# Recognition of LSm6 by an antibody Fv

The target was the eukaryotic U6 snRNA-associated Sm-like protein LSm6: MSLRKQTPSDFLKQIGRPVVVKLNSGVDYRGVLACLDGYMNIALEQTEEYVNGQLKNKYGDAFIRGNNVLYISTQKRRM

The starting binder was an antibody Fv: VH: QVQLVQSGAEVKKPGASVKVSCKASGYSLDGLIIHWVRQAPGQGLEWMGYIVLESGLTKYNEKFRGKATMTSDTSASTAYMELSSLRSDDTAVYYCARWDPGIQGLDYWGQGTTVTVSS VL: DIVMTQSPSTLSASVGDRVTITCKASQDVKDNLAWYQQKPGKAPKLLISDATTLQSGVPSRFSGSGSGTEFTLTISSLQPDDFATYFCQQNKKSPRTFGQGTKLEIK

Structure prediction before any mutation:
Amino acid sequence: MSLRKQTPSDFLKQIGRPVVVKLNSGVDYRGVLACLDGYMNIALEQTEEYVNGQLKNKYGDAFIRGNNVLYISTQKRRM
Amino acid sequence: QVQLVQSGAEVKKPGASVKVSCKASGYSLDGLIIHWVRQAPGQGLEWMGYIVLESGLTKYNEKFRGKATMTSDTSASTAYMELSSLRSDDTAVYYCARWDPGIQGLDYWGQGTTVTVSS
Amino acid sequence: DIVMTQSPSTLSASVGDRVTITCKASQDVKDNLAWYQQKPGKAPKLLISDATTLQSGVPSRFSGSGSGTEFTLTISSLQPDDFATYFCQQNKKSPRTFGQGTKLEIK
């Protein structure tokens, strides 16, 4: 399956809603999408870091550089 | 260690604008998130919004949308906040502060910039 | 907006006293609460983050407790340096809101 490159316009409707941001490293960040730009730089709120499905850290407000983002998902972030 | 140094006090007339600067320096500036907080004379603290320094991403308290414009100059490690159409009730001390995601708090604050709006 | 209500608004106390300041949120903020100390003419200083985590360099006489909608800042034995105004802030939802402050005065 080809991973289609996501663009910021794909997620404008999701500002203010829960998302999962998967990084190239395999780490997931779950939180509320606050803002993003044309480079997929992301401001995330109520942010939780998951590694191998396990909650590792809570960050509140966080910034994720677009070059580290593999994809963004709208899956529920409740455990 | 991070230091935030703000621009000096400003006295303005109603209807004018003002641009407050917040220059960051220190050990780790990567991914720096700067919050702006105001304090009217004798009053408490009011959150205005934040900006991610390196990307210019912003989030505003909706109360200040249209009043405040936050920008950044990454090459100068400086965040800016411009207040437009000033009124006397915009008189306040304006602080910038660093948000640390690991701490989940505003751990370094600028010294504050007093903006006085009087006719 | 989540309203943060502090009590008392003003507290008079003596050196050596144990003091307690309460902060109530109008909605569940989980542990997303910070406490700040502010002295006249100075920027606020972060004391406690994530409801209970004491910041580096803050004396151990300060402690935080609570979660959800009710939070407490305690100073176990008040020192002269502790007379200041204290603010709580929720950082779960925008707009991030502060309590109105508690002024701690020398009796």
């Amino acid at each position: 399956m080809s991973l289609r490159k996501q663009t910021p316009s794909d997620f404008l409707k999701q500002i203010g809603r829960p998302v999962v941001v998967k990084l190239n490293s395999g780490v997931d960040y779950r939180g509320v999408l606050a803002c993003l730009d044309g480079y997929m730089n992301i401001a995330l709120e109520q942010t939780e870091e998951y590694v191998n499905g396990q909650l590792k850290n809570k960050y509140g407000d966080a910034f994720i550089r677009g070059n580290n983002v593999l994809y963004i998902s709208t899956q529920k972030r409740r455990m | 260690q991070v230091q935030l140094v703000q621009s000096g006090a400003e006295v303005k007339k109603p209807g004018a604008s003002v641009k407050v600067s917040c220059k960051a320096s220190g050990y780790s500036l990567d991914g720096l998130i700067i919050h702006w907080v105001r304090q009217a004379p004798g009053q408490g603290l009011e959150w205005m919004g934040y900006i991610v320094l390196e990307s210019g991403l912003t989030k505003y308290n909706e109360k200040f949308r249209g009043k405040a414009t936050m920008t950044s100059d990454t090459s100068a490690s400086t965040a800016y906040m411009e207040l437009s159409s000033l009124r006397s009730d915009d008189t306040a001390v304006y602080y910038c502060a660093r948000w640390d995601p690991g701490i989940q708090g505003l751990d370094y604050w600028g010294q504050g910039t007093t903006v006085t709006v009087s006719s | 907006d989540i309203v943060m209500t502090q009590s008392p608004s003003t507290l008079s106390a003596s050196v050596g006293d144990r003091v307690t300041i309460t902060c109530k949120a109008s909605q569940d903020v989980k542990d997303n609460l910070a406490w700040y100390q502010q002295k006249p003419g100075k920027a606020p200083k972060l004391l406690i983050s994530d409801a209970t985590t004491l910041q580096s360099g803050v004396p151990s006489r300060f402690s935080g407790s609570g979660s959800g909608t009710e939070f407490t800042l305690t100073i176990s034995s008040l020192q002269p340096d502790d007379f200041a105004t204290y603010f709580c802030q929720q950082n779960k939802k925008s707009p991030r809101t502060f309590g109105q402050g508690t002024k701690l005065e020398i009796k």

The site lay mostly on the target's β-strands. At the outset, heavy Val52, Ser55 and Leu57 of CDR-H2 gathered around target Phe63, while heavy Asp30 and Glu54 formed salt bridges with target Arg65. CDR-H3 lay against target Tyr59, Gly60 and Asp61. In CDR-L3, light Lys92 met target Gln46, and light Arg96 paired with target Glu45 and Asp61.

All structures and binding effects described here were computed rather than measured. Residues are numbered sequentially along each chain, with the binder's marked heavy or light. Each variant was built on, and compared with, the best design up to that point, called the baseline.

## CDR-H2 and the neighbouring loops

Predicted binding by the heavy Y50N + heavy E54R + light S94K variant trailed far behind that of the baseline. Heavy Tyr50 had hydrogen-bonded to target Glu45, which light Ser94 only grazed, and heavy Glu54 had rested against target Phe63 while pairing with Arg65. The variant could not be placed reliably, so its contacts were unknown. An arginine facing target Arg65 plausibly turned attraction into repulsion, although the shorter heavy Asn50 or the new light Lys94 may also have contributed. The mutations were discarded.

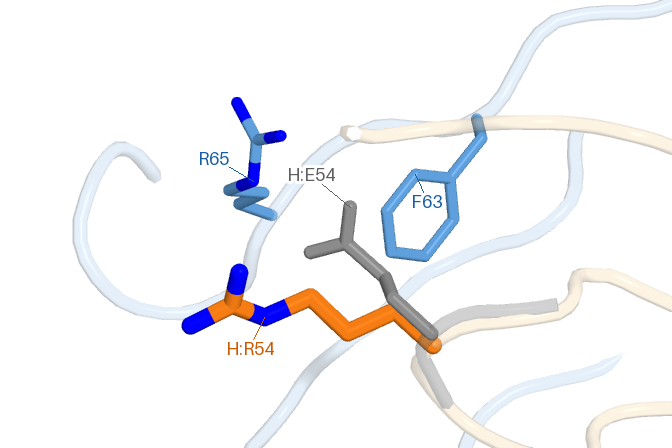
Heavy E54R, overlaid on the earlier design's pose beside target Phe63 and Arg65, with the old side chain gray, the new one orange and target residues blue. Throughout, dashed lines are the polar contacts of just the one model drawn; some don't hold up in repeat predictions, and the text doesn't count them.

With heavy L57V + light R96K, the binder was predicted to underperform the baseline. Heavy Leu57 had reached across target Cys35, Leu36, Asp37, Asn41, Ile42 and Phe63, whereas valine touched only Cys35 and Asp37. Light Lys96 preserved the salt bridges to target Glu45 and Asp61. The likelier cause was therefore the valine, whose shorter, β-branched side chain covered less of the patch. The pair was not kept.

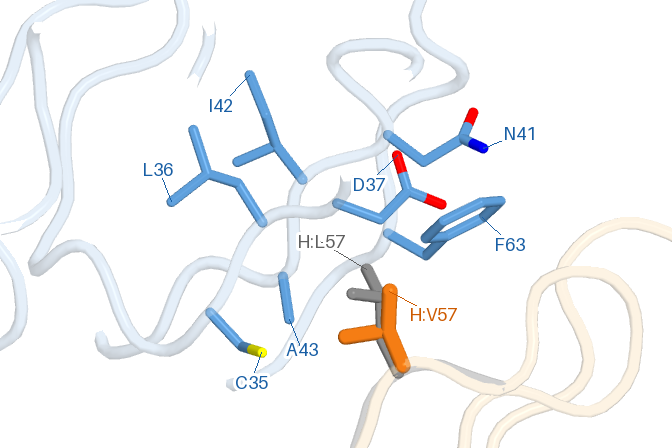
Heavy L57V among target Cys35, Leu36, Asp37, Asn41, Ile42, Ala43 and Phe63.

Heavy S55M + heavy P101W severely hurt modelled binding. Heavy Ser55 had sat against target Asn41 and Phe63, and heavy Pro101 against target Tyr59. No dependable pose emerged for the variant. Both replacements added bulk, making crowding a reasonable guess, but their effects could not be separated. The baseline stayed as it was.

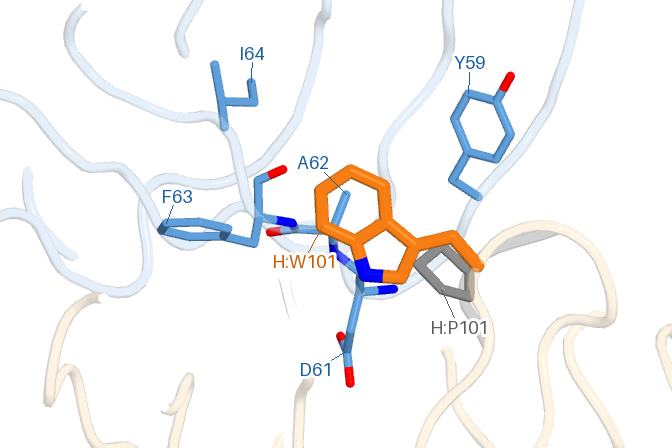
Heavy P101W, overlaid on the earlier design's pose near target Tyr59, Asp61, Ala62, Phe63 and Ile64.

## CDR-L3 and the heavy-chain contacts

The light K92T variant was expected to bind about as tightly as the baseline. Threonine gave up the lysine's packing against target Gln46 but retained the hydrogen bond made to that residue by the binder's backbone. Such a bond needs no particular side chain, which may explain the tolerance. Light Lys92 remained in the baseline.

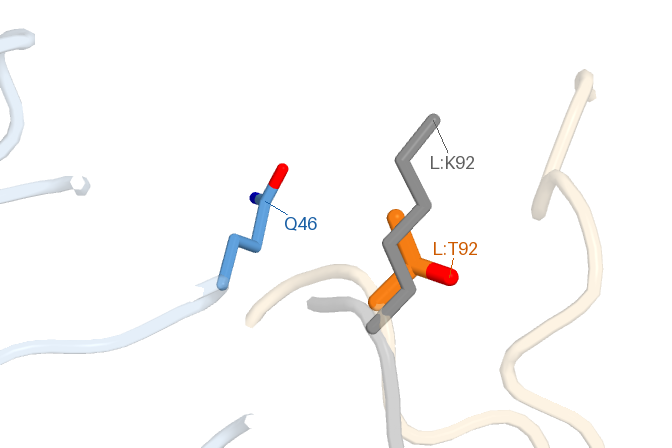
Light K92T beside target Gln46.

With heavy L57H + heavy P101Y, computed binding deteriorated sharply. The mutations put a polar ring where heavy Leu57 had covered the target patch around Cys35 and Ile42, and a large aromatic group where heavy Pro101 had met target Tyr59. Either could have spoiled the fit, but the modelled complex was too uncertain to show how. Neither was carried forward.

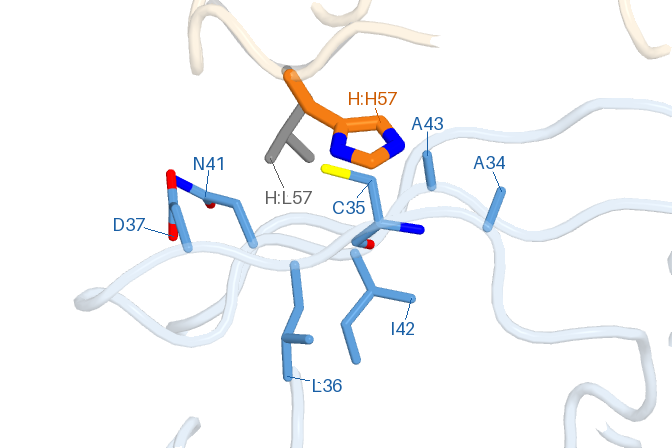
Heavy L57H, overlaid on the earlier design's pose against target Ala34 to Asp37 and Asn41 to Ala43.

Heavy T58S + light R96G diminished predicted affinity relative to the baseline. Heavy Thr58 had only brushed target Cys35, whereas light Arg96 had formed salt bridges with target Glu45 and Asp61. Although the variant had no trustworthy pose, glycine could offer those carboxylates no positive charge, and this seemed the more probable cause. The starting design remained the baseline.

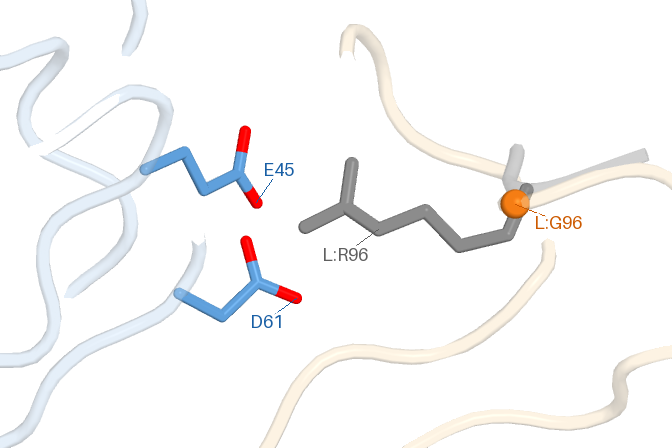
Light R96G opposite target Glu45 and Asp61.

## The Tyr59 strand and its surroundings

Predicted binding by the heavy Q104I variant surpassed that of the baseline. Glutamine had lain against target Tyr59 and Gly60 and hydrogen-bonded to the Gly60 backbone. Isoleucine surrendered that bond and settled against target Lys58 and Tyr59. Elsewhere, target Asp61 gained packing from heavy Ile33 and a hydrogen bond from heavy His35. The new nonpolar contact and these nearby adjustments apparently outweighed the lost bond, and the variant became the baseline.

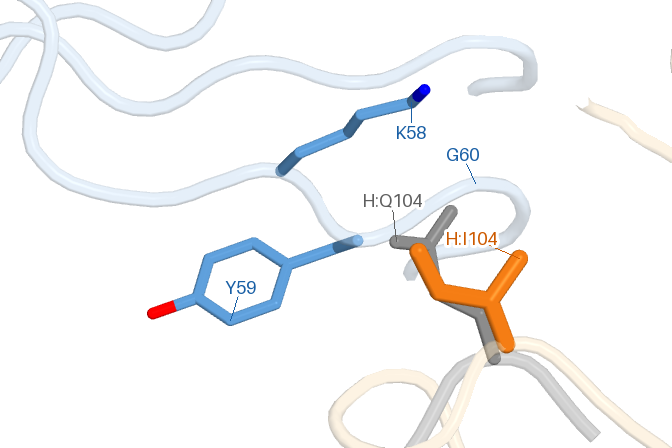
Heavy Q104I alongside target Lys58, Tyr59 and Gly60.

The binder carrying heavy S55A + heavy P101R outperformed the new baseline in the predictions. Heavy Ala55 touched target Asn41 and Phe63 as serine had, and heavy Arg101 took over the proline's contact with target Tyr59. Because the partners were unchanged, the contacts did not explain the gain, and neither mutation could be credited alone. Both were carried forward.

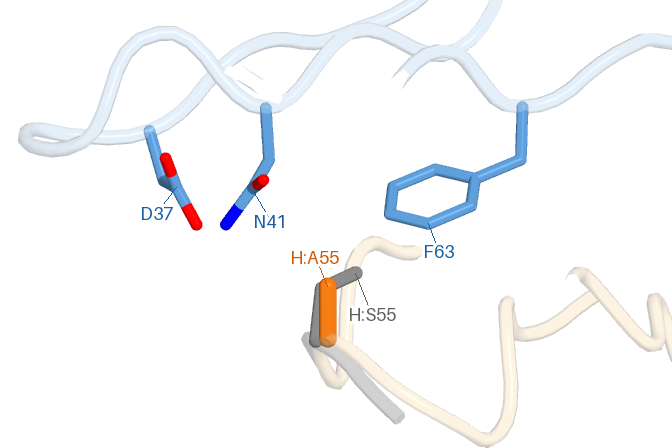
Heavy S55A near target Asp37, Asn41 and Phe63.

Light K92R + light R96K helped modelled binding. Light Arg92 still lay against target Gln46 and now hydrogen-bonded to it through the side chain, where the lysine residue had used its backbone. Light Lys96 maintained the salt bridges to target Glu45 and Asp61. The gain came even though heavy Ile33 and His35 lost their contacts with target Asp61, and heavy Trp99 lost a hydrogen bond to the target Tyr59 backbone.

Arginine's versatility as a hydrogen-bond donor may have helped, but its effect was not isolated. The pair joined the baseline. Finding light R96K in a favorable variant also strengthened the suspicion that heavy L57V had caused the earlier loss.

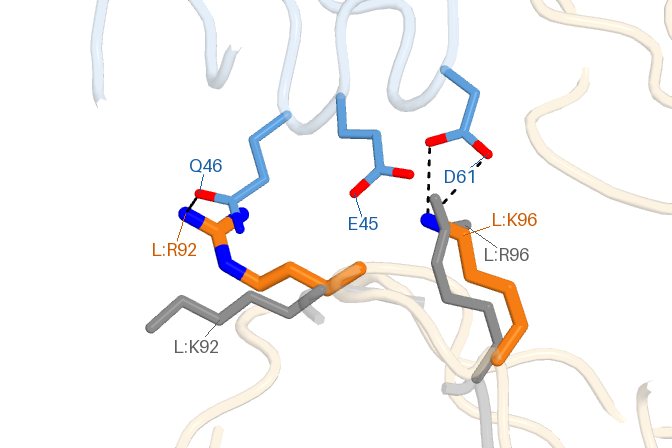
Light K92R + light R96K with target Glu45, Gln46 and Asp61.

With heavy D100N + heavy I104R + light N32D, computed binding improved. Heavy Arg104 kept the isoleucine's packing against target Lys58 and Tyr59 and added a hydrogen bond to the Lys58 backbone. Arginine can suit an exposed strand because its aliphatic stem lies along side chains while its tip reaches a carbonyl. Heavy position 100 and light position 32 made no persistent target contact before or after, although they could have acted through loop shape or local charge. All three mutations were retained.

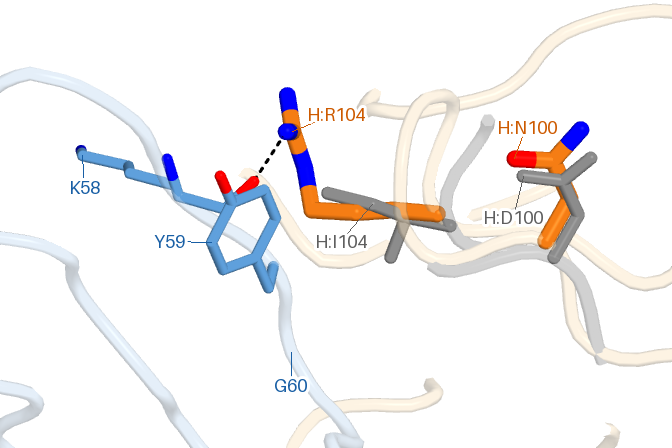
Heavy D100N + heavy I104R with target Lys58, Tyr59 and Gly60.

## CDR-H3 at target Tyr29 and Tyr59

The heavy R101K variant was predicted to bind about as tightly as the baseline. By this stage heavy Arg101 had a hydrogen bond to target Tyr29 as well as its contact with Tyr59. Lysine kept only the Tyr59 contact, suggesting that the bond mattered little when a long, flexible, basic side chain remained. Arginine stayed in the baseline.

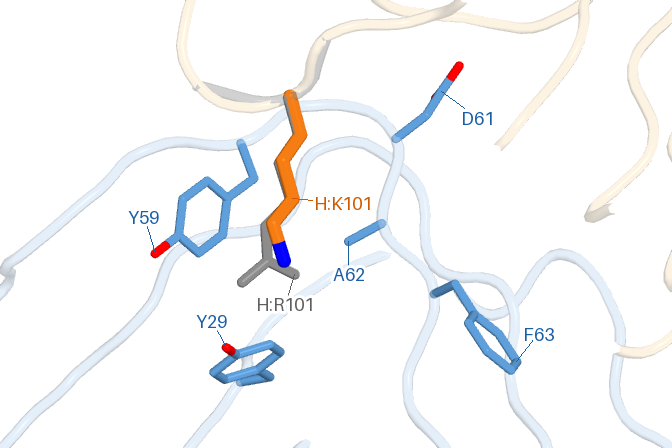
Heavy R101K near target Tyr29, Tyr59, Asp61, Ala62 and Phe63.

For heavy R101Y + heavy R104W, expected affinity fell far below the baseline. Heavy Tyr101 lay against target Asp61 and Ala62 instead of Tyr29 and Tyr59. Heavy Trp104 still touched target Tyr59 but lost the packing and backbone hydrogen bond at Lys58, and heavy Glu54 no longer packed against target Arg65. The rigid rings seemed unable to follow the strand as the arginines had, though each one's share of the loss was unknown. Both were discarded.

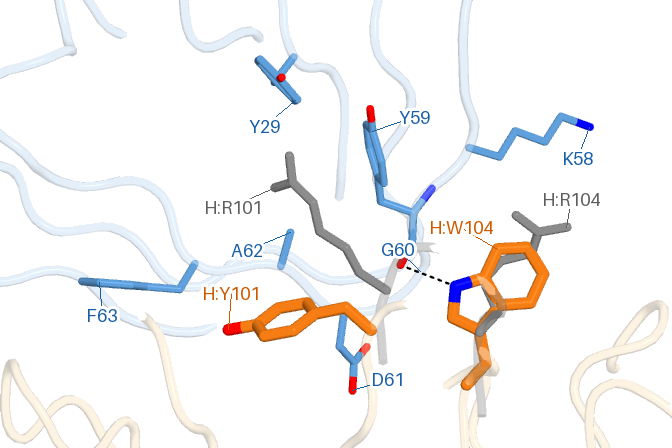
Heavy R101Y + heavy R104W with target Tyr29 and the stretch from Lys58 to Phe63.

## CDR-H1 and CDR-H3 from target Tyr59 to Arg65

Modelled binding by the heavy D30Y variant resembled that of the baseline. Tyrosine exchanged the aspartate's salt bridge with target Arg65 for packing against the same residue, and heavy Ile33 regained contact with target Asp61. Aromatic rings often associate well with arginine, so the new contacts may have offset the lost ion pair. The mutation was not adopted.

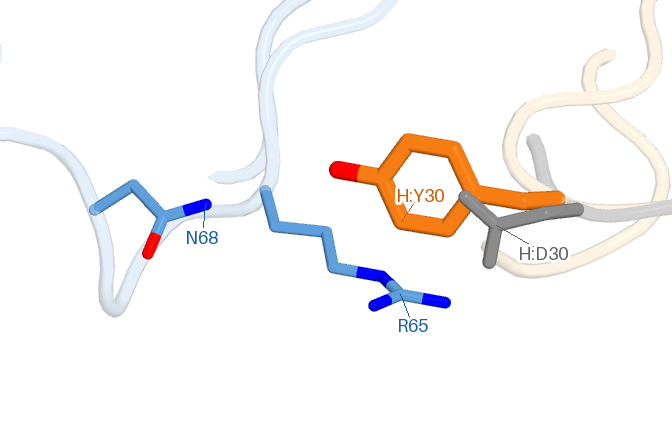
Heavy D30Y beside target Arg65 and Asn68.

With heavy R101W alone, the binder was predicted to underperform the baseline. Tryptophan kept contact with target Tyr59 and spread onto Ala62 and Phe63, but lost the hydrogen bond to Tyr29. Lysine had lost that bond without evident cost, so the ring's bulk or the missing positive charge offered a better explanation. Heavy Arg101 was kept.

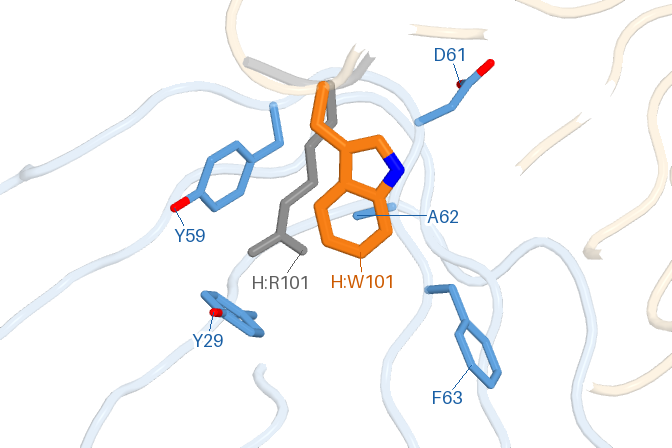
Heavy R101W near target Tyr29, Tyr59, Asp61, Ala62 and Phe63.

Heavy D30Y + heavy H35R neither helped nor hurt computed binding appreciably. Heavy Tyr30 again traded the salt bridge with target Arg65 for packing, and heavy Ile33 again reached target Asp61. Heavy Arg35 formed a salt bridge with that aspartate, which histidine had scarcely touched. The new ion pair brought no evident gain, perhaps because light Lys96 already served the same carboxylate. The baseline was left unchanged.

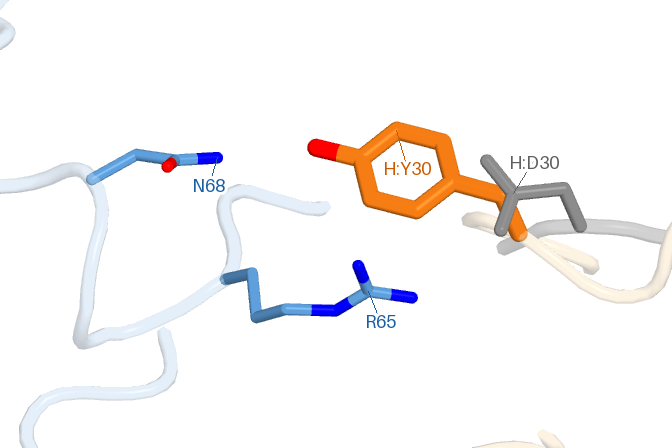
Heavy D30Y in the double mutant, with target Arg65 and Asn68.

## The interface as a whole

The best design overall carried heavy S55A + D100N + P101R + Q104R and light N32D + K92R + R96K. It was predicted to bind far better than the starting Fv, and its interface was modelled with confidence.

Its sequence was: VH: QVQLVQSGAEVKKPGASVKVSCKASGYSLDGLIIHWVRQAPGQGLEWMGYIVLEAGLTKYNEKFRGKATMTSDTSASTAYMELSSLRSDDTAVYYCARWNRGIRGLDYWGQGTTVTVSS VL: DIVMTQSPSTLSASVGDRVTITCKASQDVKDDLAWYQQKPGKAPKLLISDATTLQSGVPSRFSGSGSGTEFTLTISSLQPDDFATYFCQQNRKSPKTFGQGTKLEIK

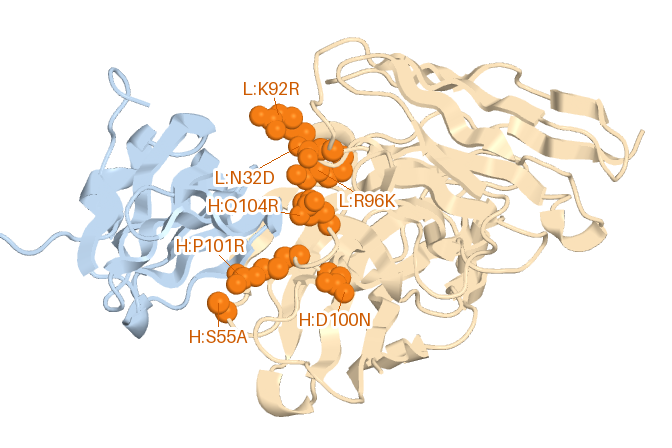
The whole final complex, with the target pale blue, the binder pale orange and the side chains that differ from the start as orange spheres.

On the target surface around Cys35, Ile42 and Phe63, the predictions favored the nonpolar reach of leucine at heavy 57, accompanied by heavy Val52 and a small residue at heavy 55. Along the target's Tyr59 strand they favored long, flexible, basic side chains: arginine or lysine at heavy 101, and arginine at heavy 104, where packing was combined with a backbone hydrogen bond. Heavy Trp99 held target Gly60 and Asp61, though it was never varied.

At the polar sites, the predictions favored complementary partners. Target Asp61 paired with a basic residue at light 96, and target Gln46 with arginine at light 92. In the final model, target Glu45 took hydrogen bonds from heavy Tyr50 and light Ser94 and no longer paired with light Lys96. Target Arg65 was matched by an acid at heavy 54 and by either aspartate or tyrosine at heavy 30.

The clearest thing to avoid was a large aromatic residue at heavy 101, which accompanied weaker predicted binding whenever it appeared, including once on its own. Evidence from combined mutations also argued against valine or histidine at heavy 57, methionine at heavy 55, tryptophan at heavy 104, charge reversal at heavy 54 and removal of the positive charge at light 96.